# Side-chain changes in a nanobody against a bacterial response regulatory domain

The site on this bacterial response regulatory domain-containing protein posed a problem of mixed chemistry. Leucine, methionine and tyrosine side chains on a helix lay beside a short strand, with acidic and basic residues among and around them. A binder had to cover the greasy parts without stranding polar groups away from water.

Target sequence: MKRIIILNEDLETQMRMYLALSTRYKVEIAEDEAMLMRMIRRKKPRLIFLDGEYSGYAREGKSITKTVRKIKKKYNELHVIAVLNSHANKETNSDHVLYHPVNEKDVRDAVQSLLELSPLTF

Starting nanobody (VHH, 118 residues): QVQLVESGGGLVQPGGSLRLSCVDSRSISSGYFKNWYRQAPGKERELVAALSWDDLALYADSVKGRFTISRDNAKNTVYLQMRDLKPEDTAVYYCNLFNVGSSGGQPWGQGTQVTVSS

In silico complex, binder last:
Amino acid sequence: MKRIIILNEDLETQMRMYLALSTRYKVEIAEDEAMLMRMIRRKKPRLIFLDGEYSGYAREGKSITKTVRKIKKKYNELHVIAVLNSHANKETNSDHVLYHPVNEKDVRDAVQSLLELSPLTF
Amino acid sequence: QVQLVESGGGLVQPGGSLRLSCVDSRSISSGYFKNWYRQAPGKERELVAALSWDDLALYADSVKGRFTISRDNAKNTVYLQMRDLKPEDTAVYYCNLFNVGSSGGQPWGQGTQVTVSS
Repeated sequence: MKRIIILNEDLETQMRMYLALSTRYKVEIAEDEAMLMRMIRRKKPRLIFLDGEYSGYAREGKSITKTVRKIKKKYNELHVIAVLNSHANKETNSDHVLYHPVNEKDVRDAVQSLLELSPLTF
Repeated sequence: QVQLVESGGGLVQPGGSLRLSCVDSRSISSGYFKNWYRQAPGKERELVAALSWDDLALYADSVKGRFTISRDNAKNTVYLQMRDLKPEDTAVYYCNLFNVGSSGGQPWGQGTQVTVSS
């Protein structure tokens, strides 16, 4: 099964994503950015979720946009979905954007569009 | 190696009830999510219910309102109470633990067969 890693600190959001994806994908949760980066290197996921409310983005010099840029530069074929609180924060350079509160259909559809229907990337 | 042991399956008539049990020789309460899956012949394994470390429960739409996941820490056991069973619930049922930090996949047990037929 294709591997998906979720960087998210909210238990209910974690469970909804897990319920939506776990039947077709190997889903894992990273507790912080350092763990996420180690998991990307070691497990070579096909897709990751980055939550815009991740507490590490509140620190100086940190943002979801910088994290996406760093990841895409090093892992250009890794798909990135950002999950944001509002459309006001929509400039992330991610492959897709979802908005809180997430629902299972939107999570499933976003992943399927990136992993099952796009064998070629432009 | 960790062994999860499922039990409580059987043959029941439509509308009947069963309670499945899953016992872990280690502490079942250490799992971040405690899960029940099922697999019918020729189908993919599917998640049926999940229970968090904080007792937040989520269910697949097909079983919501009929199935209840619970735990008993004193017995190192997680349960799946199944009510109003339907032929579509016929499957082998498996339990599994999920932990954060990516310790890798847990091995599957043998499962317990549930058959709903007249």

All structures and effects on binding described here came from computation, not experiment. Residues were numbered sequentially along each chain, not by an antibody scheme. Each variant was made from, and compared with, the best design so far, called the parent.

## Variant 1: G31F

The binder's Gly31, in CDR1, had no persistent contact with the target. G31F was predicted to strengthen binding and was carried forward. Phe31 made no lasting contact either, but the binder's Tyr32 now rested on target Ile29, and its Gly101 backbone hydrogen-bonded to target Lys43. The benefit was probably indirect, perhaps because replacing glycine restricted the loop.

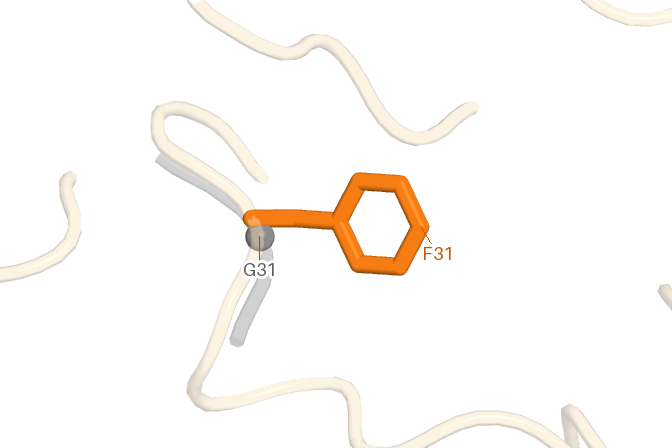
The G31F site, with no target residue near enough to draw; in the close-ups, the old side chain is gray, the new one orange and target residues blue. Throughout, dashed lines are the polar contacts of just the one model drawn; the discussion ignores those that don't recur across predictions.

## Variant 2: F98Q

Phe98, in the binder's CDR3, lay against target Tyr18, Glu28 and Ile29. The calculation placed F98Q below the parent. Gln98 stayed against Tyr18 and hydrogen-bonded to it and to the target's Val27 backbone, but left Glu28 and Ile29. These bonds, and a new one from the binder's Ser103 backbone to Glu28, apparently did not repay the loss of the ring.

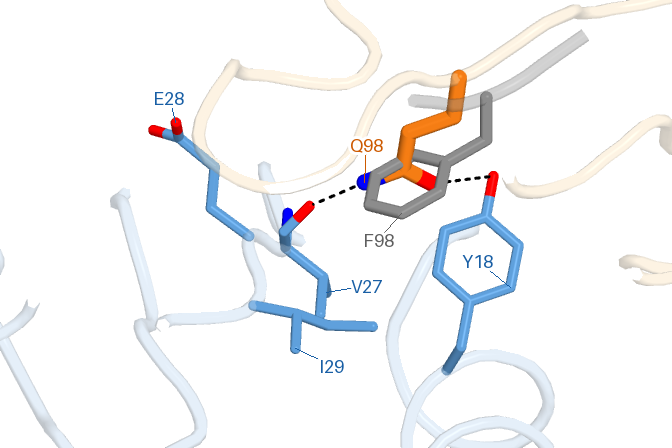
F98Q with target Tyr18, Val27, Glu28 and Ile29.

## Variant 3: S52I and N96F

In the binder, Ser52 of CDR2 touched target Leu11 and Met15, while Asn96 of CDR3 had no stable contact. Grafting S52I and N96F onto the parent greatly loosened its predicted grip. No reliable bound arrangement emerged. Both changes added bulk and may have caused crowding, but their effects could not be separated.

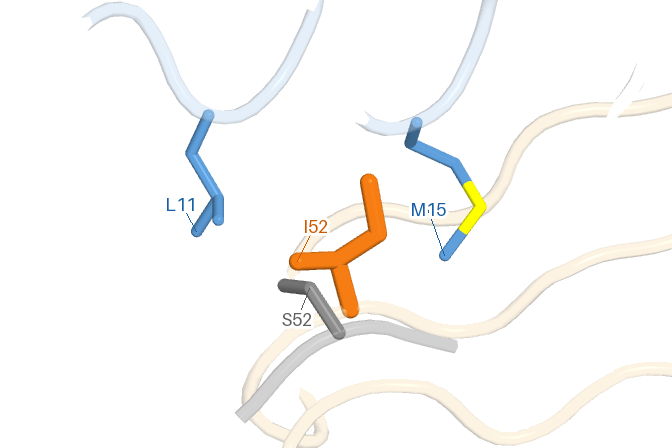
S52I with target Leu11 and Met15.

## Variant 4: L56Y

The binder's Leu56, in CDR2, spanned Leu11, Glu12 and Met15 on the target helix. In terms of predicted binding, L56Y was a step backward. Tyr56 hydrogen-bonded to Glu12 and still touched Met15, but lost Leu11. The binder shifted, and its framework residues Tyr37 and Leu47 lost their contacts with target Tyr18. The ring seemed to fit only by displacing the rest of the interface.

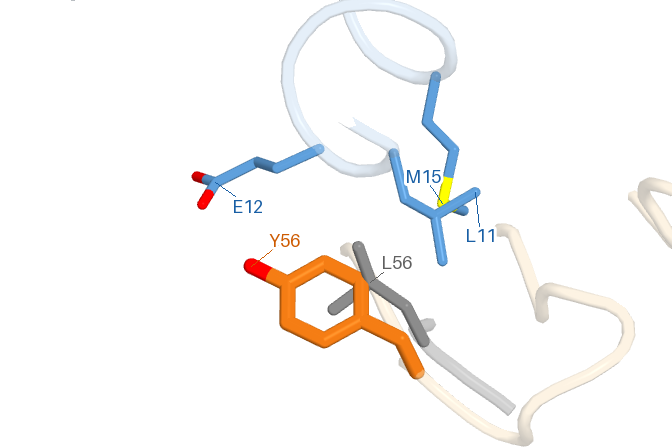
L56Y with target Leu11, Glu12 and Met15.

## Variant 5: N35F

Asn35, in the binder's CDR1, sat against target Tyr18 and hydrogen-bonded to it. When introduced, N35F impaired the modelled binding. Phe35 touched Tyr18 but could not supply the hydrogen bond. The binder's Tyr37 and Leu47 also came away from Tyr18, and Tyr37 from target Thr23, suggesting that this spot suited a small polar group better than a ring.

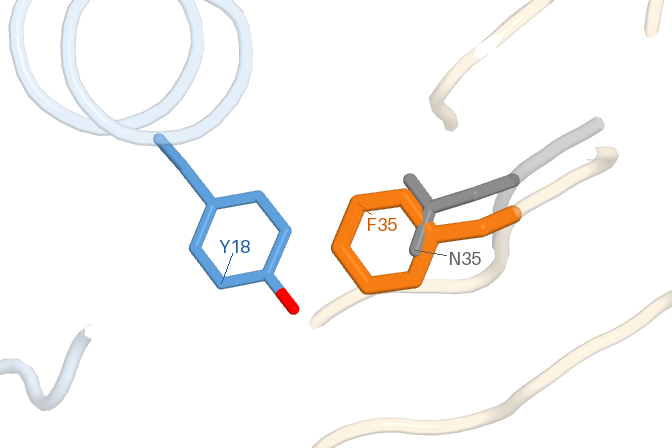
N35F with target Tyr18.

## Variant 6: L56V

The parent still had Leu56 across target Leu11, Glu12 and Met15. Shortening it through L56V was predicted to weaken binding. Val56 reached only Leu11, and the binder's Leu47 lost contact with target Tyr18. Hydrophobic character was evidently not enough without leucine's reach.

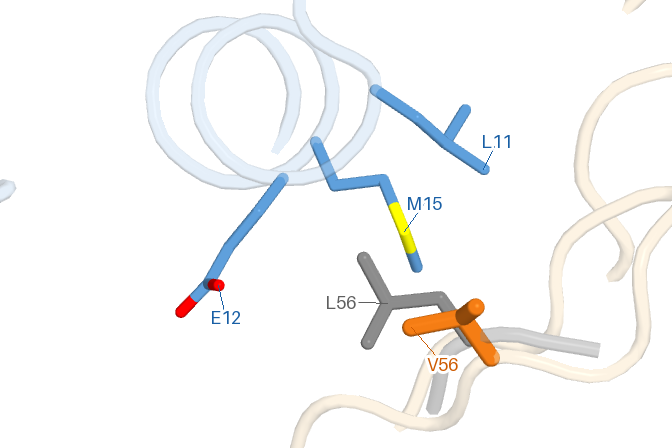
L56V with target Leu11, Glu12 and Met15.

## Variant 7: F98D

This change again replaced the binder's Phe98, which touched target Tyr18, Glu28 and Ile29. The calculation placed F98D far above the parent, and it was carried forward.

Asp98 lay against Tyr18 and hydrogen-bonded to it. The binder's Val100 also met Tyr18, while its Glu44 and the Leu47 backbone engaged target Thr23. In exchange, binder Tyr37 lost its bond to Tyr18, Tyr32 left target Leu11, and Phe33 left target Gln14. Since Gln98 had also bonded to Tyr18, a hydrogen bond alone could not explain the gain. A short, charged acceptor may have suited the phenolic hydroxyl better and let the binder settle differently.

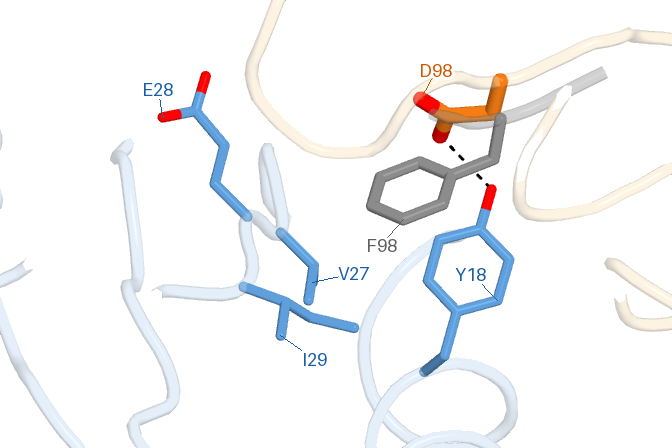
F98D with target Tyr18, Val27, Glu28 and Ile29.

## Variant 8: L56R

In the new parent, Leu56 still covered target Leu11, Glu12 and Met15. Grafting on L56R loosened the computed grip. Arg56 formed a salt bridge with Glu12 and touched Met15 but gave up Leu11, and the binder's Tyr32 left target Ile29. As with tyrosine, a polar link to Glu12 seemed a poor trade for leucine's fit across the helix.

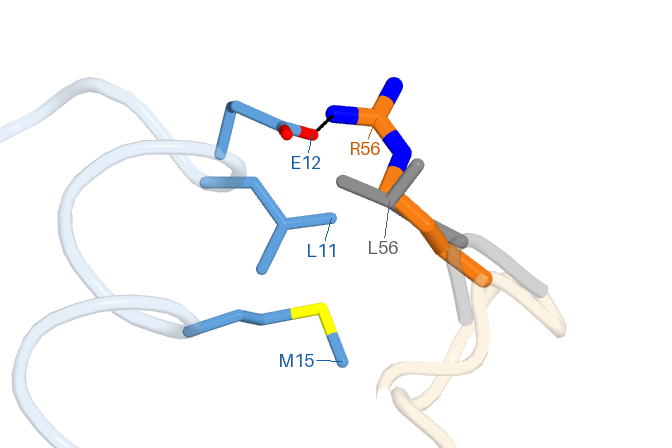
L56R with target Leu11, Glu12 and Met15.

## Variant 9: G101T and Q106D

In the binder's CDR3, Gly101 hydrogen-bonded through its backbone to target Lys43, and Gln106 had no persistent contact. In predicted binding, G101T with Q106D was an improvement, and both were carried forward. Thr101 kept the backbone bond, Asp106 found no regular partner, and the binder's Val100 left target Tyr18. The contacts did not explain the gain, and this comparison could not assign it to either change.

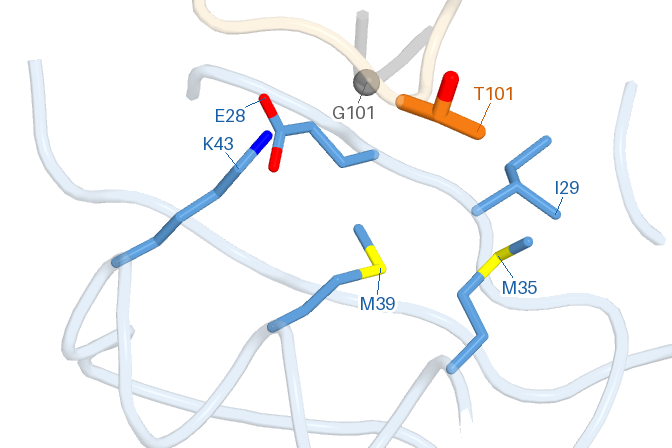
G101T with target Glu28, Ile29, Met35, Met39 and Lys43.

## Variant 10: Y59M

The binder's Tyr59, in CDR2, only grazed target Leu19. Introducing Y59M had essentially no effect on predicted binding, so the parent was kept. Met59 was just as marginal, suggesting that the ring added little to the interface.

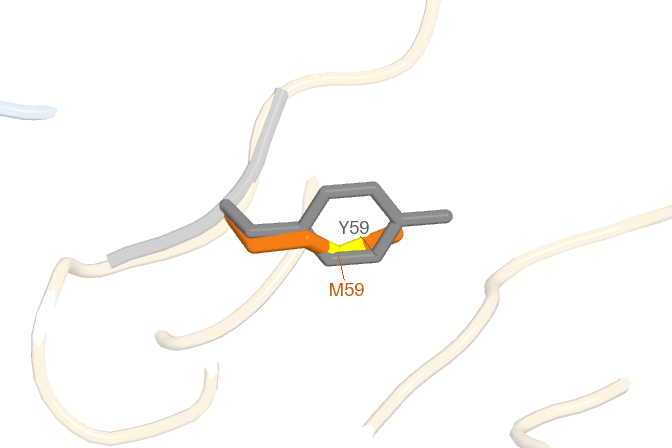
The Y59M site, with no target residue near enough to draw.

## Variant 11: N99S

Asn99, in the binder's CDR3, had no lasting contact with the target. N99S left predicted binding about as it was and was not adopted. Ser99 likewise found no partner. Although flanked by interface residues, this side chain probably pointed away from the target.

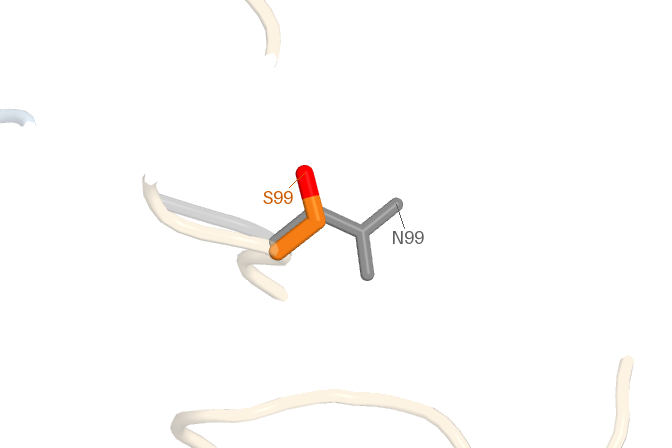
The N99S site, with no target residue near enough to draw.

## Variant 12: G104A

The binder's Gly104, in CDR3, brushed target Lys26. The calculation placed G104A roughly level with the parent, which was retained. Ala104 had no stable contact, so neither the passing touch nor glycine's flexibility appeared to matter much.

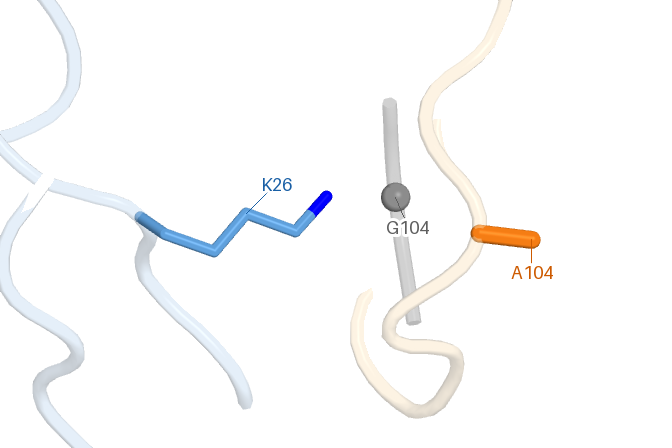
G104A with target Lys26.

## Variant 13: L58W and D98G

The binder's Leu58, in CDR2, rested on target Met15 and Arg16, and its Asp98 hydrogen-bonded to target Tyr18. Grafting L58W and D98G onto the parent sharply loosened its predicted grip. The binder could not be placed with confidence. Glycine removed the carboxylate that had engaged Tyr18, and tryptophan may have crowded the helix; either or both could have been responsible.

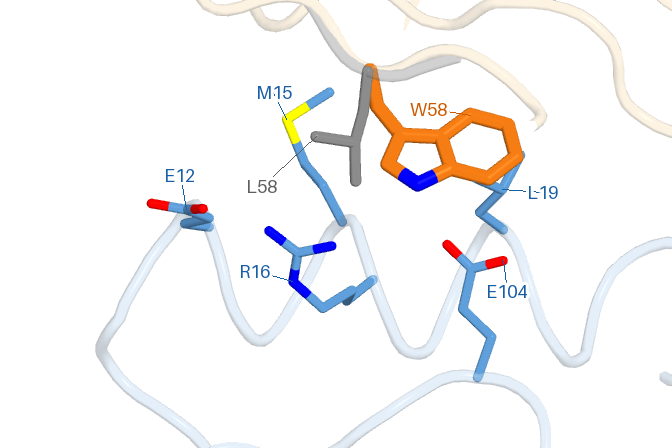
L58W, with the variant laid onto the parent's pose, beside target Glu12, Met15, Arg16, Leu19 and Glu104.

## Variant 14: N96D

The binder's Asn96 now made glancing contact with target Tyr18. In terms of predicted binding, N96D was a large step backward. Asp96 touched Tyr18 just as lightly, so the contacts offered no explanation. One possibility was that a partly buried charge, close to the binder's Asp98, was costly where a neutral amide was not.

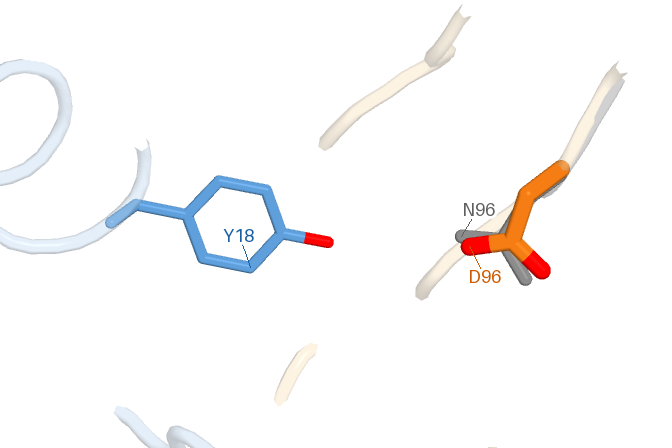
N96D with target Tyr18.

## Variant 15: Y59L

Tyr59 of the binder remained at the fringe of target Leu19. Introducing Y59L had no appreciable effect on modelled binding, and the parent stayed. Leu59 also only skimmed Leu19, and a new hydrogen bond from the binder's Ser103 backbone to target Glu28 brought no evident benefit. As with methionine, the position seemed tolerant.

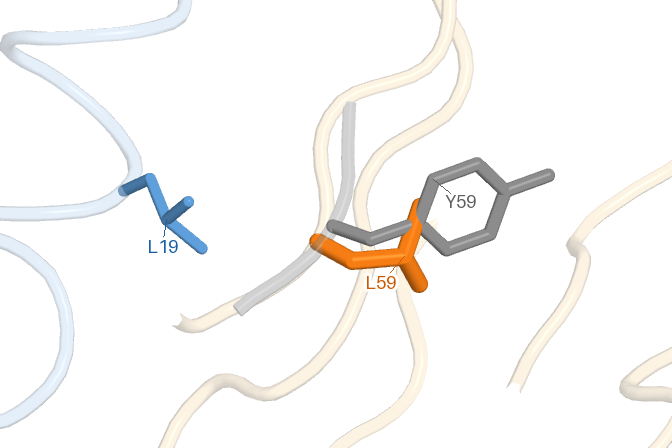
Y59L with target Leu19.

## Variant 16: Y32D

The binder's Tyr32, in CDR1, lay on target Gln14 and hydrogen-bonded to both Gln14 and target Glu31. Y32D was predicted to weaken binding greatly. No dependable model of the complex resulted. Aspartate lacked tyrosine's reach and its hydroxyl donor, and its charge may have repelled Glu31.

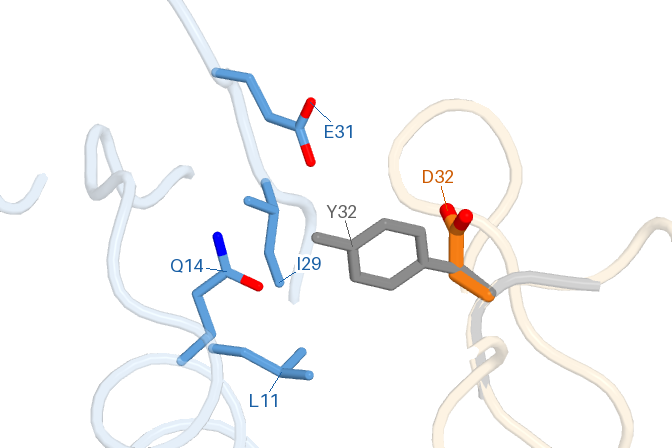
Y32D, with the variant laid onto the parent's pose, beside target Leu11, Gln14, Ile29 and Glu31.

## Variant 17: T101G

The binder's Thr101 held target Lys43 through a backbone hydrogen bond. T101G restored glycine while leaving Asp106 in place, and the calculation put it below the parent. Gly101 only brushed target Glu28, Met39 and Lys43, although the binder's Val100 regained target Tyr18. This reversal showed that threonine contributed in its own right. Glycine had made the same backbone bond in earlier parents, so threonine probably steadied the loop rather than supplying a new interaction.

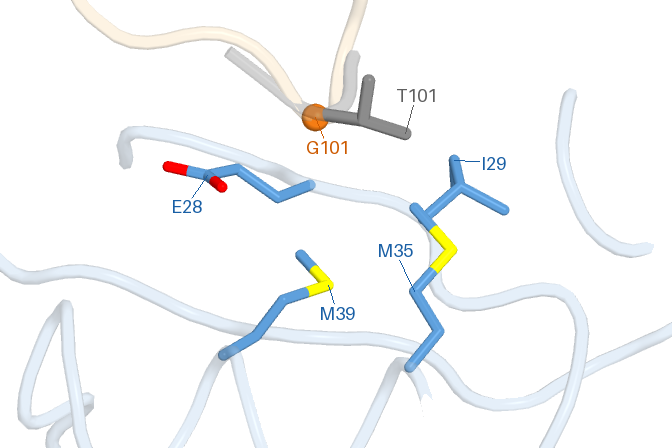
T101G with target Glu28, Ile29, Met35 and Met39.

## Variant 18: S103L

Ser103, in the binder's CDR3, lightly touched target Arg3, Glu28 and Lys43. Grafting S103L onto the parent loosened its predicted grip. Leu103 lay against target Arg42 and Lys43, and the binder's Ser102 backbone gained a hydrogen bond to Lys43. Despite the added contact, a greasy side chain may have been ill suited to these charged surroundings.

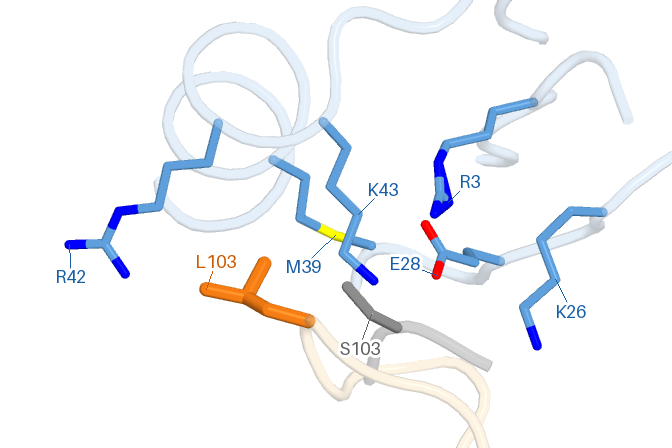
S103L with target Arg3, Lys26, Glu28, Met39, Arg42 and Lys43.

## The resulting design

The best design was variant 9, carrying G31F, F98D, G101T and Q106D. It was predicted to bind far better than the starting nanobody, with a confidently modelled interface.

Final sequence: QVQLVESGGGLVQPGGSLRLSCVDSRSISSFYFKNWYRQAPGKERELVAALSWDDLALYADSVKGRFTISRDNAKNTVYLQMRDLKPEDTAVYYCNLDNVTSSGGDPWGQGTQVTVSS

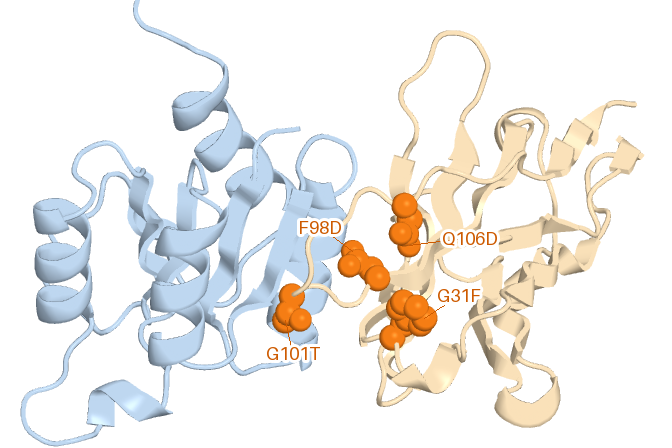
The whole final complex, with the target pale blue, the binder pale orange and the side chains that differ from the start as orange spheres.

## What this target wants from a binder

The predictions favored compact polar partners for target Tyr18, namely Asn35 and especially Asp98, with the binder's Phe33 and Leu47 providing nonpolar cover. Along the target helix from Leu11 to Arg16, they favored leucine at binder position 56 over shorter, aromatic or charged replacements. Ser52 and Leu58 completed that surface, though neither was changed alone. The binder's Tyr32 supplied a long, hydrogen-bonding ring for target Gln14 and Glu31.

In CDR3, Val100 met target Ile29 through both packing and a backbone hydrogen bond, and threonine was preferred to glycine at 101, beside target Lys43. Phe31 appeared to help CDR1 indirectly, while the separate value of Asp106 remained uncertain. In the framework, Glu44 formed a salt bridge with target Arg24, and Lys64 sat near the like charge of target Arg16; neither was varied.

Binder positions 59, 99 and 104 tolerated the changes tried without gaining from them. The predictions argued against aspartate at 32 or 96, phenylalanine at 35, glutamine at 98 and leucine at 103, and against trading a well-fitted nonpolar side chain at 56 for a hydrogen bond or salt bridge.